A binder at this site has to cover exposed leucine and phenylalanine side chains while also satisfying the lysines, histidine and backbone polar groups among them. The surface, made of helices and an adjoining loop, belongs to an ARMC9 CTLH-like domain-containing protein from Collembola.

Target sequence: MASVLKSPLSVDRIVSDLSVFVDSSDLNSLRELWSYLEGKFFARLAPSHSNVVKKYEFGLYKFYLVDALRANRKEKISEFFEKMSSELNPYPEWKDWFLLTHLKNAEELPPFSTYTNKSYREAFFVSIRNFLNVIYHRTWAVSEVCPKNQYAVEIMDDFFSIAQPK

Starting antibody Fv: VH: QVQLQESGPGLVAPSQSLSITCTVSGFSLTSYSVNWVRQPPGKGLEWLGMIKYDGDTLYNSALKSRLSISKDNSKSQVFLKMNSLHTDDTARYYCARQDDVKMDYWGQGTTLTVSS VL: DIVLTQSPASLSASVGETVTITCRASGNAYGNIAWYQQKQGKSPQLLVYSANKLADGVPSRFSGSGSGTQYSLKINSLQPEDFGSYYCQHLNYSTITFGGGTKLEIK

A model of the two together, with the target as the first chain:
């Protein structure tokens, strides 16, 4: 039963589900789970942190698209752009992604080749797990309860600033 | 040395079906995609569809119900089939090679007249 | 789907003049615009791709520019062989669209 996640789950379960939905090209479940996290947790973050949350969301989509390409699931790529293109259009980083299926051996070319790298994938999901752990737990490193957790932003900034593969 | 050449029936009655063949040379259909484009007399270009190097197809949404594009890689041929022809389908029909994001080589085109 | 509107629809110019043809997209085309030349009775030929990249063998008097929704083809110092029709074209993940064309005639 592909039930919608309706109650808080452990961070490990959430990260596992995100990874499974990406690997299996299940866009509907991926978006449902991410929308749940937005409504329950990310909406409490300061507006200055919204671009960091968006970077995680876009990273999931880029892994999703490259996974679908490598698995020869072209209908899943078409579905993705049919549903998402209006949301992605404002963001220049998506420029090359709209041409993904027209490029021969696209998974070998930047920027797509980044998302075939096993070390980068592992680091990405470790980073999102650490981010969610900070947001989920009431106990903070500094012993203060804060609905806008700047430590979670620092964890994501470290990943996106340092862990980019070549 | 890259060449594309279209061949078709020339004249067809309304409500019948069209079959046009694009014969290519100088490149492999497993390495390049091929587009079909038509041009009614005195009018502009209209994209009909594409068959990709890996066999996947794309179609003009307005015409999709009447179109079928296929290929035979070993014979270096691409096929356009269009059903339920109207006089408005009278046009010159081109095939064109797609190299990643550009249509770099075009055939000479073949004229189809749909006349009752 | 993105609609491409070319202007002008028709243009008269003399040899040696510089002309600009425009292509307006109904939405962001991300520079995925190509330009084709079609001489009377001939097949289209690629001039420019990716908004501003000149195809092999195309004279440097041709140039493409633009971003977002506004794109242009410029022809410096027109030559007799440049007269004909010009089409812009957009490519996205599922669709190719052509503009309505611009006919360039000798004055």
């Amino acid at each position: 039963m592909a039930s919608v996640l309706k109650s808080p789950l452990s961070v490990d379960r959430i990260v596992s589900d995100l990874s499974v939905f990406v690997d299996s090209s299940d866009l509907n479940s991926l978006r449902e789970l991410w929308s749940y996290l937005e409504g329950k947790f990310f909406a409490r973050l300061a507006p200055s942190h919204s671009n960091v949350v968006k970077k995680y969301e876009f990273g999931l989509y880029k892994f999703y698209l490259v996974d679908a390409l490598r698995a020869n699931r072209k209908e899943k790529i078409s579905e993705f752009f049919e549903k998402m293109s209006s949301e992605l259009n404002p963001y220049p980083e998506w420029k090359d992604w709209f041409l993904l299926t027209h490029l021969k051996n696209a998974e070998e070319l930047p920027p797509f080749s980044t998302y075939t790298n096993k070390s980068y994938r592992e680091a990405f999901f470790v980073s999102i797990r650490n981010f969610l752990n900070v947001i989920y737990h009431r106990t903070w490193a500094v012993s203060e309860v804060c609905p806008k957790n700047q430590y979670a932003v620092e964890i994501m900034d470290d990943f996106f600033s340092i862990a980019q593969p070549k | 040395q890259v060449q594309l050449q279209e061949s078709g029936p020339g004249l067809v009655a309304p409500s019948q079906s069209l079959s046009i063949t694009c014969t290519v040379s100088g490149f492999s259909l497993t390495s390049y995609s091929v587009n079909w484009v038509r041009q009614p007399p005195g009018k502009g270009l209209e994209w009909l569809g594409m068959i990709k190097y890996d066999g996947d197809t794309l179609y003009n949404s307005a015409l999709k119900s009447r179109l079928s594009i296929s290929k035979d890689n070993s014979k270096s041929q691409v096929f356009l089939k269009m059903n339920s022809l109207h006089t408005d389908d009278t046009a010159r029909y081109y095939c064109a090679r797609q190299d990643d994001v550009k249509m770099d080589y075009w055939g000479q085109g073949t004229t189809l007249t749909v006349s009752s | 789907d993105i609609v491409l509107t070319q202007s002008p629809a028709s243009l008269s110019a003399s040899v040696g003049e510089t002309v600009t043809i425009t292509c307006r997209a109904s939405g962001n085309a991300y520079g995925n615009i190509a330009w084709y030349q079609q001489k009377q009775g001939k097949s289209p030929q690629l001039l420019v791709y990716s908004a501003n990249k000149l195809a092999d063998g195309v004279p440097s008097r041709f140039s493409g520019s633009g971003s977002g929704t506004q794109y242009s083809l410029k022809i410096n110092s027109l030559q007799p062989e440049d007269f004909g029709s010009y089409y812009c074209q957009h490519l996205n993940y599922s669709t190719i669209t052509f503009g309505g064309g611009t006919k360039l005639e000798i004055k």

Every structure and binding outcome here is computed, not measured. Numbering runs sequentially along each chain. Binder residues are marked heavy-chain or light-chain, and all others are the target's. Each trial is compared with the template, the best design so far.

## Trial 1

Problem: What does heavy-chain D54W + light-chain L91M do to the starting design?

Solution: Predicted binding is about the same, so the template stays. The tryptophan trades a salt bridge to K74 for packing against K74 and T101, while the methionine covers L99 and H102 as the leucine does. Gains and losses may cancel.

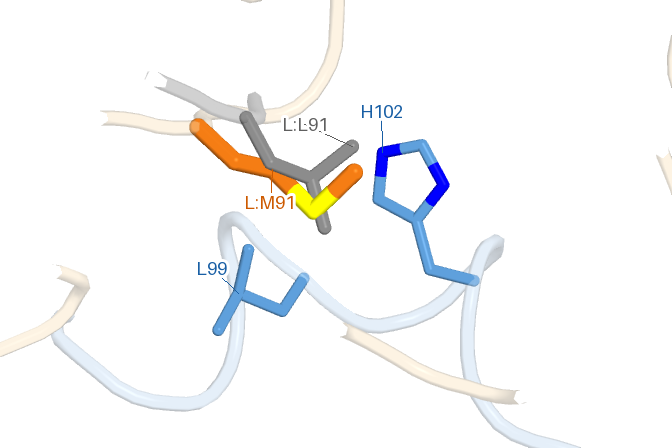
Light-chain L91M beside target L99 and H102, with the old side chain gray, the new one orange and target residues blue. Here and below, any dashes link polar atoms that lie close in one sampled model; the text follows the consensus of the predictions, so the two can differ.

## Trial 2

Problem: How does heavy-chain Y53D + light-chain L91I fare?

Solution: There is little change in predicted binding, and neither replacement is kept. The aspartate gives up the tyrosine's contact with K104. The isoleucine still meets L99 and H102, and heavy-chain V101 now reaches L99, perhaps compensating.

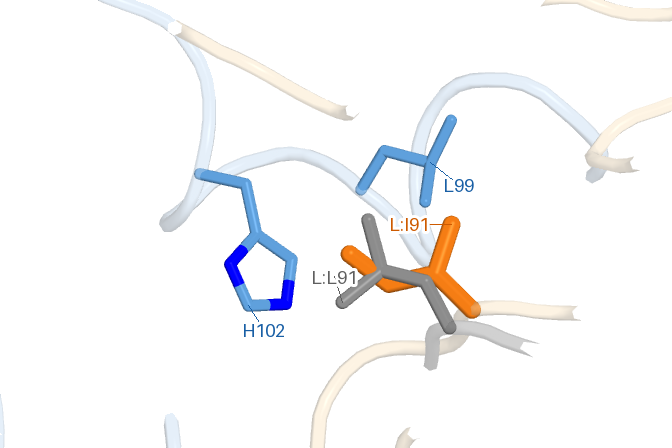
Light-chain L91I beside target L99 and H102.

## Trial 3

Problem: What follows from light-chain Y30N + N92S?

Solution: Predicted binding is stronger, and this becomes the template. Light-chain N30 hydrogen-bonds to N89, replacing the tyrosine's bond to its backbone, and still lies against K95 and F98. The serine preserves a backbone hydrogen bond to H102. Elsewhere, light-chain N28 bonds to the N89 backbone and heavy-chain D56 forms a salt bridge with K74, although light-chain Y93 loses its backbone bond to F98. The added polar contacts may explain the gain, but neither replacement is tested alone.

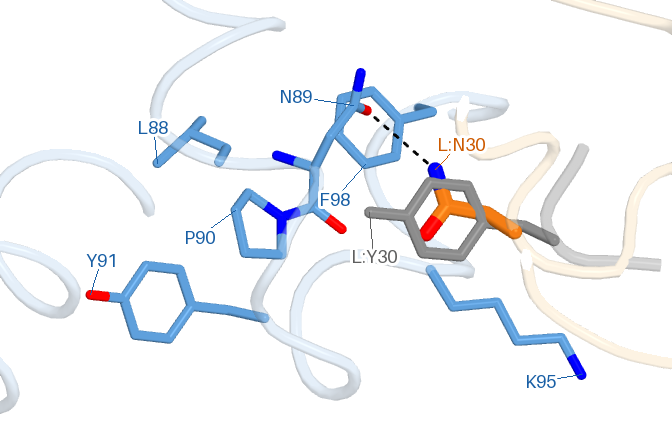
Light-chain Y30N among target residues including N89, K95 and F98.

## Trial 4

Problem: What is the effect of heavy-chain M50Q?

Solution: Predicted binding is far weaker, so the methionine stays. It rests against H102 in the starting design, whereas the glutamine variant cannot be placed reliably on the target. A polar amide may be poorly suited to this spot.

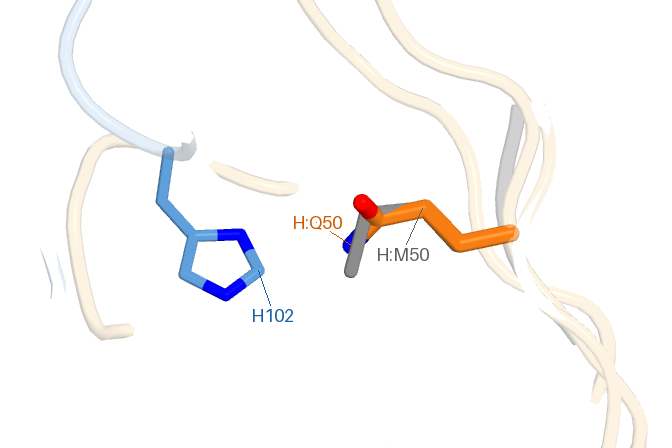
Heavy-chain M50Q laid onto the earlier pose, near target H102.

## Trial 5

Problem: How does heavy-chain Y53W compare with the template?

Solution: It gives stronger predicted binding and is carried forward. The tyrosine contacts L103 and K104 and hydrogen-bonds to the L103 backbone. Tryptophan loses that bond but spans H102, L103 and K104, suggesting that broader coverage of this stretch outweighs the hydroxyl.

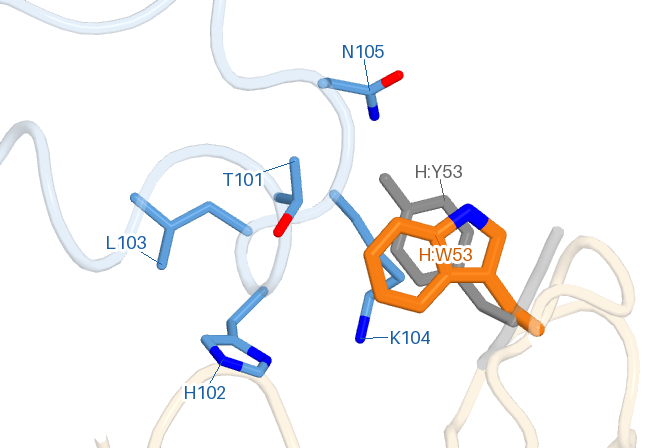
Heavy-chain Y53W alongside target T101 through N105.

## Trial 6

Problem: What happens with light-chain L91I alone?

Solution: Predicted binding weakens, and the leucine is retained. Both isomers touch L99 and H102, so the local contacts do not explain the result. Farther away, heavy-chain S31 and D100 lose hydrogen bonds to K104 while heavy-chain T30 gains one.

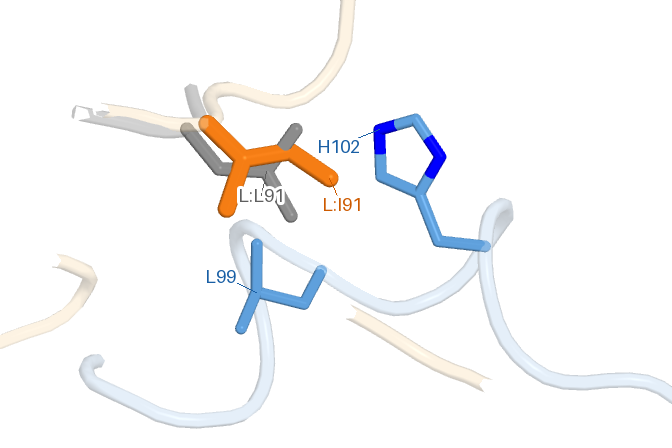
Light-chain L91I next to target L99 and H102.

## Trial 7

Problem: Where does heavy-chain L58M + D99N lead?

Solution: The pair leads to weaker predicted binding and is dropped. Methionine settles against H102, which the leucine only grazes, but the neutral asparagine forfeits the aspartate's salt bridge to K104. Losing that charge pair is a plausible cause, though the two effects are not separated.

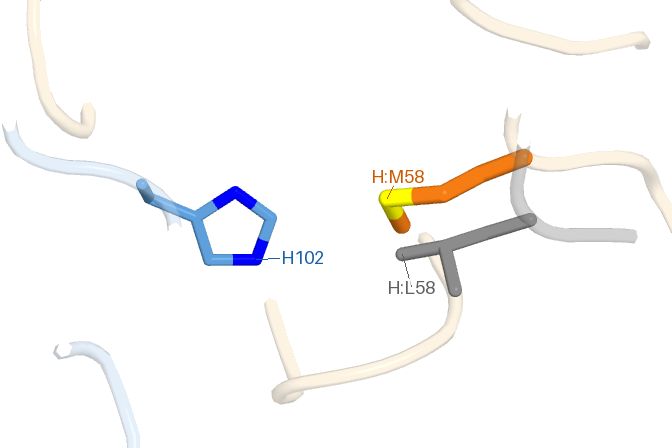
Heavy-chain L58M near target H102.

## Trial 8

Problem: What does heavy-chain V101I change?

Solution: Predicted binding holds level, and the valine stays. Either side chain lies against L99, and the extra carbon finds no new partner.

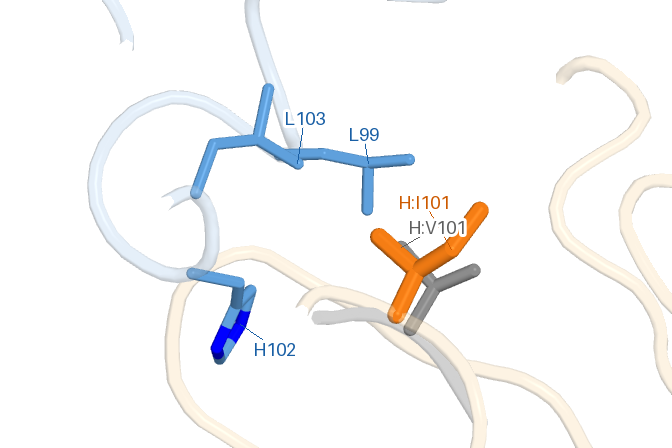
Heavy-chain V101I with target L99, H102 and L103.

## Trial 9

Problem: What results from heavy-chain D100L + light-chain N32S?

Solution: Predicted binding is weaker, leaving the template unchanged. The leucine keeps contact with L103 and adds L99, but cannot make the aspartate's hydrogen bond to the K104 backbone. The short serine nearly loses touch with L99, and heavy-chain K52 loses a bond to T101. The new nonpolar contact apparently does not repay these losses.

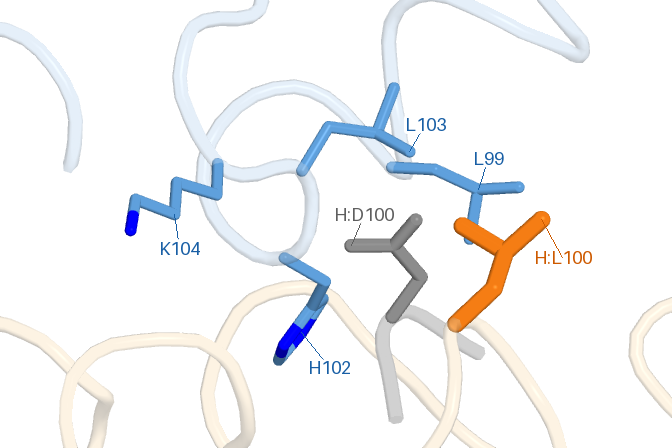
Heavy-chain D100L with target L99, H102, L103 and K104.

## Trial 10

Problem: How does the design respond to heavy-chain W53Q + light-chain L91Y?

Solution: Predicted binding becomes much weaker, and both are discarded. In the template, the tryptophan covers H102 through K104 and the leucine meets L99 and H102. The variant has no dependable modelled pose, so lost ring packing and crowding by the tyrosine are only possible explanations.

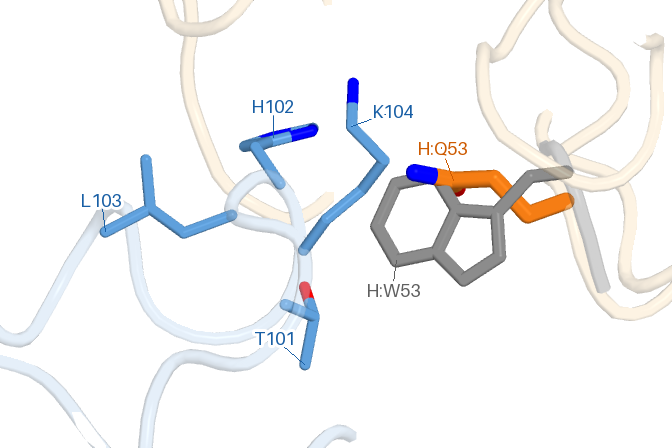
Heavy-chain W53Q laid onto the earlier pose, beside target T101 through K104.

## Trial 11

Problem: What comes of heavy-chain D100E + light-chain N32H?

Solution: Predicted binding strengthens, and both replacements enter the template. The glutamate stays against L103 but lacks the aspartate's bond to the K104 backbone. The histidine keeps the asparagine's L99 contact, and also packs against K95 and hydrogen-bonds to its backbone. A polar ring plausibly suits this mixed patch, though this trial alone cannot assign the credit.

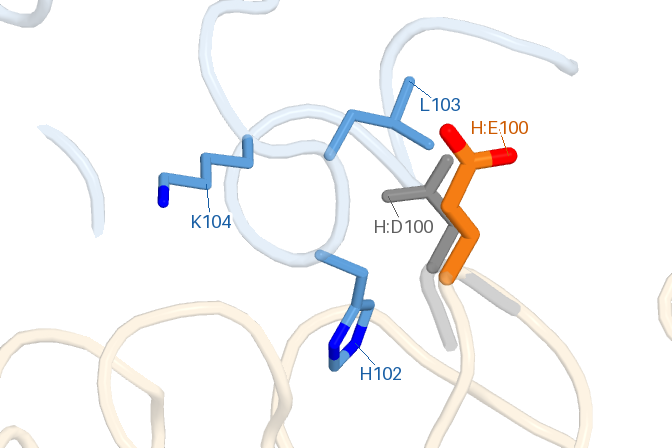
Heavy-chain D100E near target H102, L103 and K104.

## Trial 12

Problem: What is the outcome of heavy-chain T30D + K52Y?

Solution: Weaker predicted binding rules the pair out. Heavy-chain position 30 bonds to K104 through its backbone with either residue. The lysine hydrogen-bonds to both T101 and its backbone, whereas the tyrosine loses the backbone bond and lies against K74, T101 and H102. That lost bond, or the altered charge, may outweigh the extra packing.

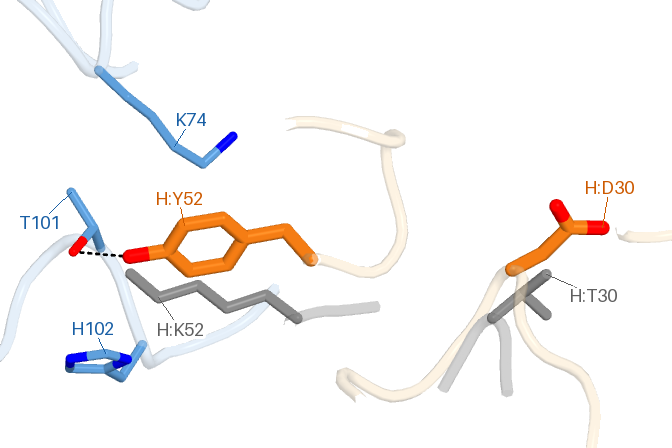
Heavy-chain T30D + K52Y with target K74, T101 and H102.

## Trial 13

Problem: How does heavy-chain D54Y + L58M turn out?

Solution: Predicted binding is weaker, and the template stands. The aspartate's salt bridge to K74 disappears, and neither new side chain holds a steady contact. The binder shifts, losing heavy-chain hydrogen bonds to K104 and the T101 backbone. Since tryptophan at heavy-chain position 54 is tolerated in trial 1 while still touching K74, losing that contact entirely may matter more than losing the charge.

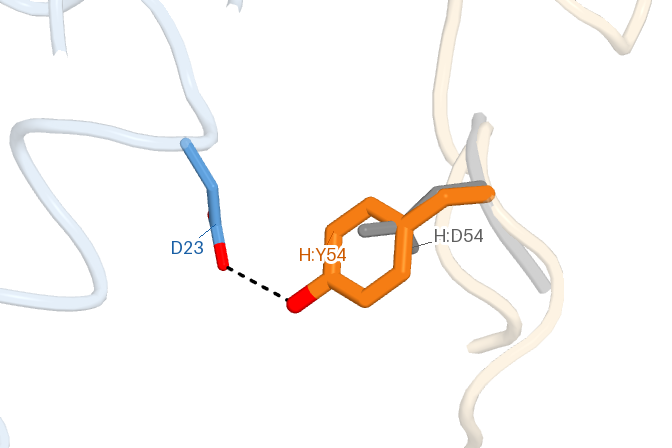
Heavy-chain D54Y near target D23, with the old binder laid onto the new pose.

## Trial 14

Problem: What does light-chain S92A do?

Solution: It leaves predicted binding essentially unchanged and is not adopted. The hydrogen bond to H102 comes from the binder's backbone, which alanine supplies too, so the serine hydroxyl appears dispensable.

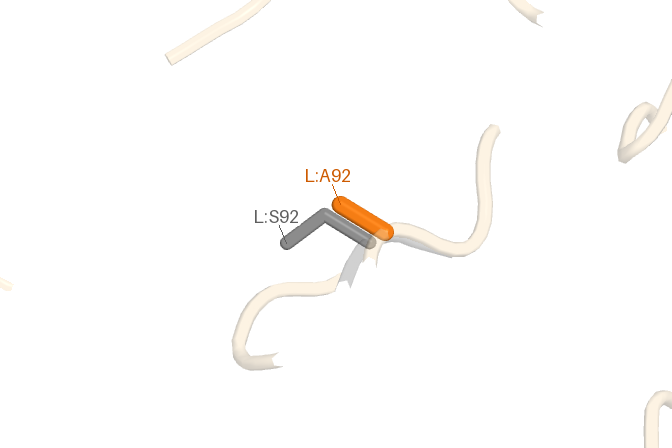
Light-chain S92A, with no target residue close enough to be drawn.

## Trial 15

Problem: What follows from heavy-chain E100W + light-chain N28Y?

Solution: Predicted binding is far weaker, and neither is kept. The tryptophan touches L103 as the glutamate does. The tyrosine remains against N89 but loses both of the asparagine's hydrogen bonds there. Heavy-chain K52 also loses a bond to T101, and light-chain L91 leaves L99. Despite some new contacts elsewhere, the added bulk may disturb the fit.

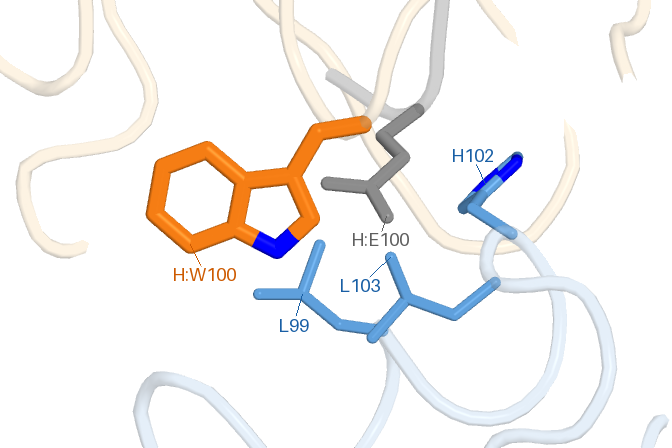
Heavy-chain E100W with target L99, H102 and L103.

## Trial 16

Problem: What happens with heavy-chain E100D?

Solution: Predicted binding barely moves, so the glutamate stays. Aspartate keeps the L103 contact and restores the bond to the K104 backbone. Because this undoes half of trial 11 at no evident cost, light-chain N32H probably accounts for that gain.

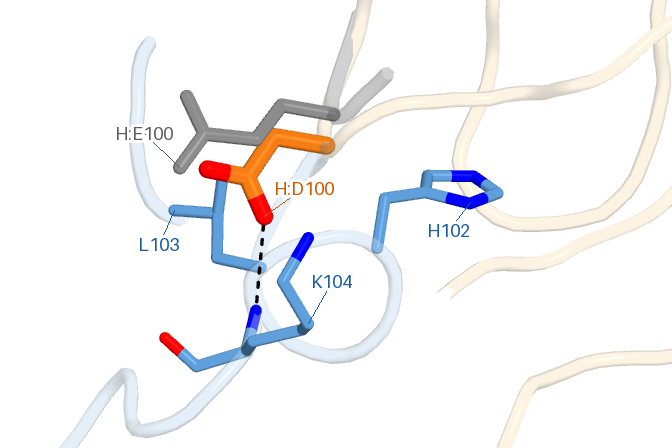
Heavy-chain E100D beside target H102, L103 and K104.

## Trial 17

Problem: How does light-chain L91I + S92N fare?

Solution: Predicted binding is similar, and the template is retained. The isoleucine preserves packing against L99 and H102, and the asparagine preserves the backbone bond to H102. Light-chain Y93 regains contact with E82 and a backbone bond to F98, which might offset the cost of isoleucine seen in trial 6.

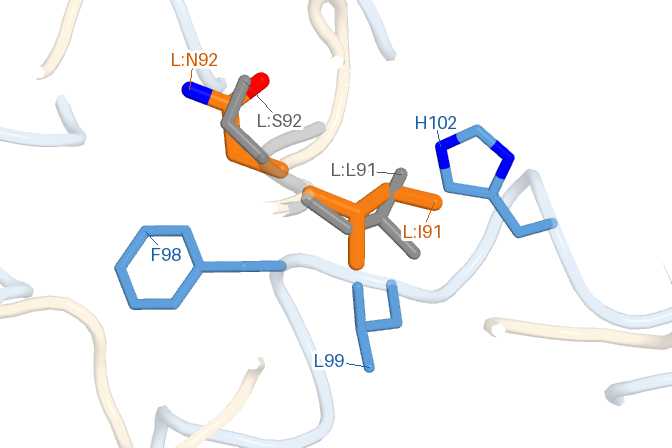
Light-chain L91I + S92N with target F98, L99 and H102.

## The final design

The best design is the template from trial 11, carrying heavy-chain Y53W + D100E and light-chain Y30N + N32H + N92S. Its predicted binding is far stronger than the starting design's, and its interface is modelled with confidence.

Final sequence: VH: QVQLQESGPGLVAPSQSLSITCTVSGFSLTSYSVNWVRQPPGKGLEWLGMIKWDGDTLYNSALKSRLSISKDNSKSQVFLKMNSLHTDDTARYYCARQDEVKMDYWGQGTTLTVSS VL: DIVLTQSPASLSASVGETVTITCRASGNANGHIAWYQQKQGKSPQLLVYSANKLADGVPSRFSGSGSGTQYSLKINSLQPEDFGSYYCQHLSYSTITFGGGTKLEIK

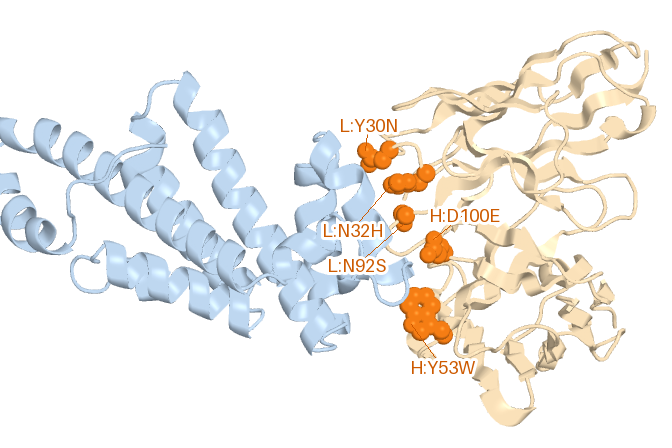
The final complex, with the target pale blue, the binder pale orange and side chains that differ from the start as orange spheres.

The predictions favor nonpolar coverage of the stretch from L99 to K104: a broad aromatic ring at heavy-chain position 53, with aliphatic side chains such as light-chain L91 and heavy-chain V101 against L99. Light-chain Y93 extends the packing to F81, and methionine is much preferred to glutamine at heavy-chain position 50.

Around that core, they favor polar partners: light-chain N28 and N30 for N89, light-chain H32 for K95, heavy-chain K52 for T101, and heavy-chain D54 and D56 beside K74. Either acidic residue serves at heavy-chain position 100, and light-chain position 92 tolerates change, probably because it bonds through its backbone.

They disfavor designs that put large aromatics at light-chain position 28 and heavy-chain position 100, remove the acid at heavy-chain position 99 or 100, or combine heavy-chain W53Q + light-chain L91Y. These cautions come from paired replacements, so the blame cannot be fixed on one position. More broadly, extra packing often fails to improve predicted binding when it costs the surrounding polar contacts.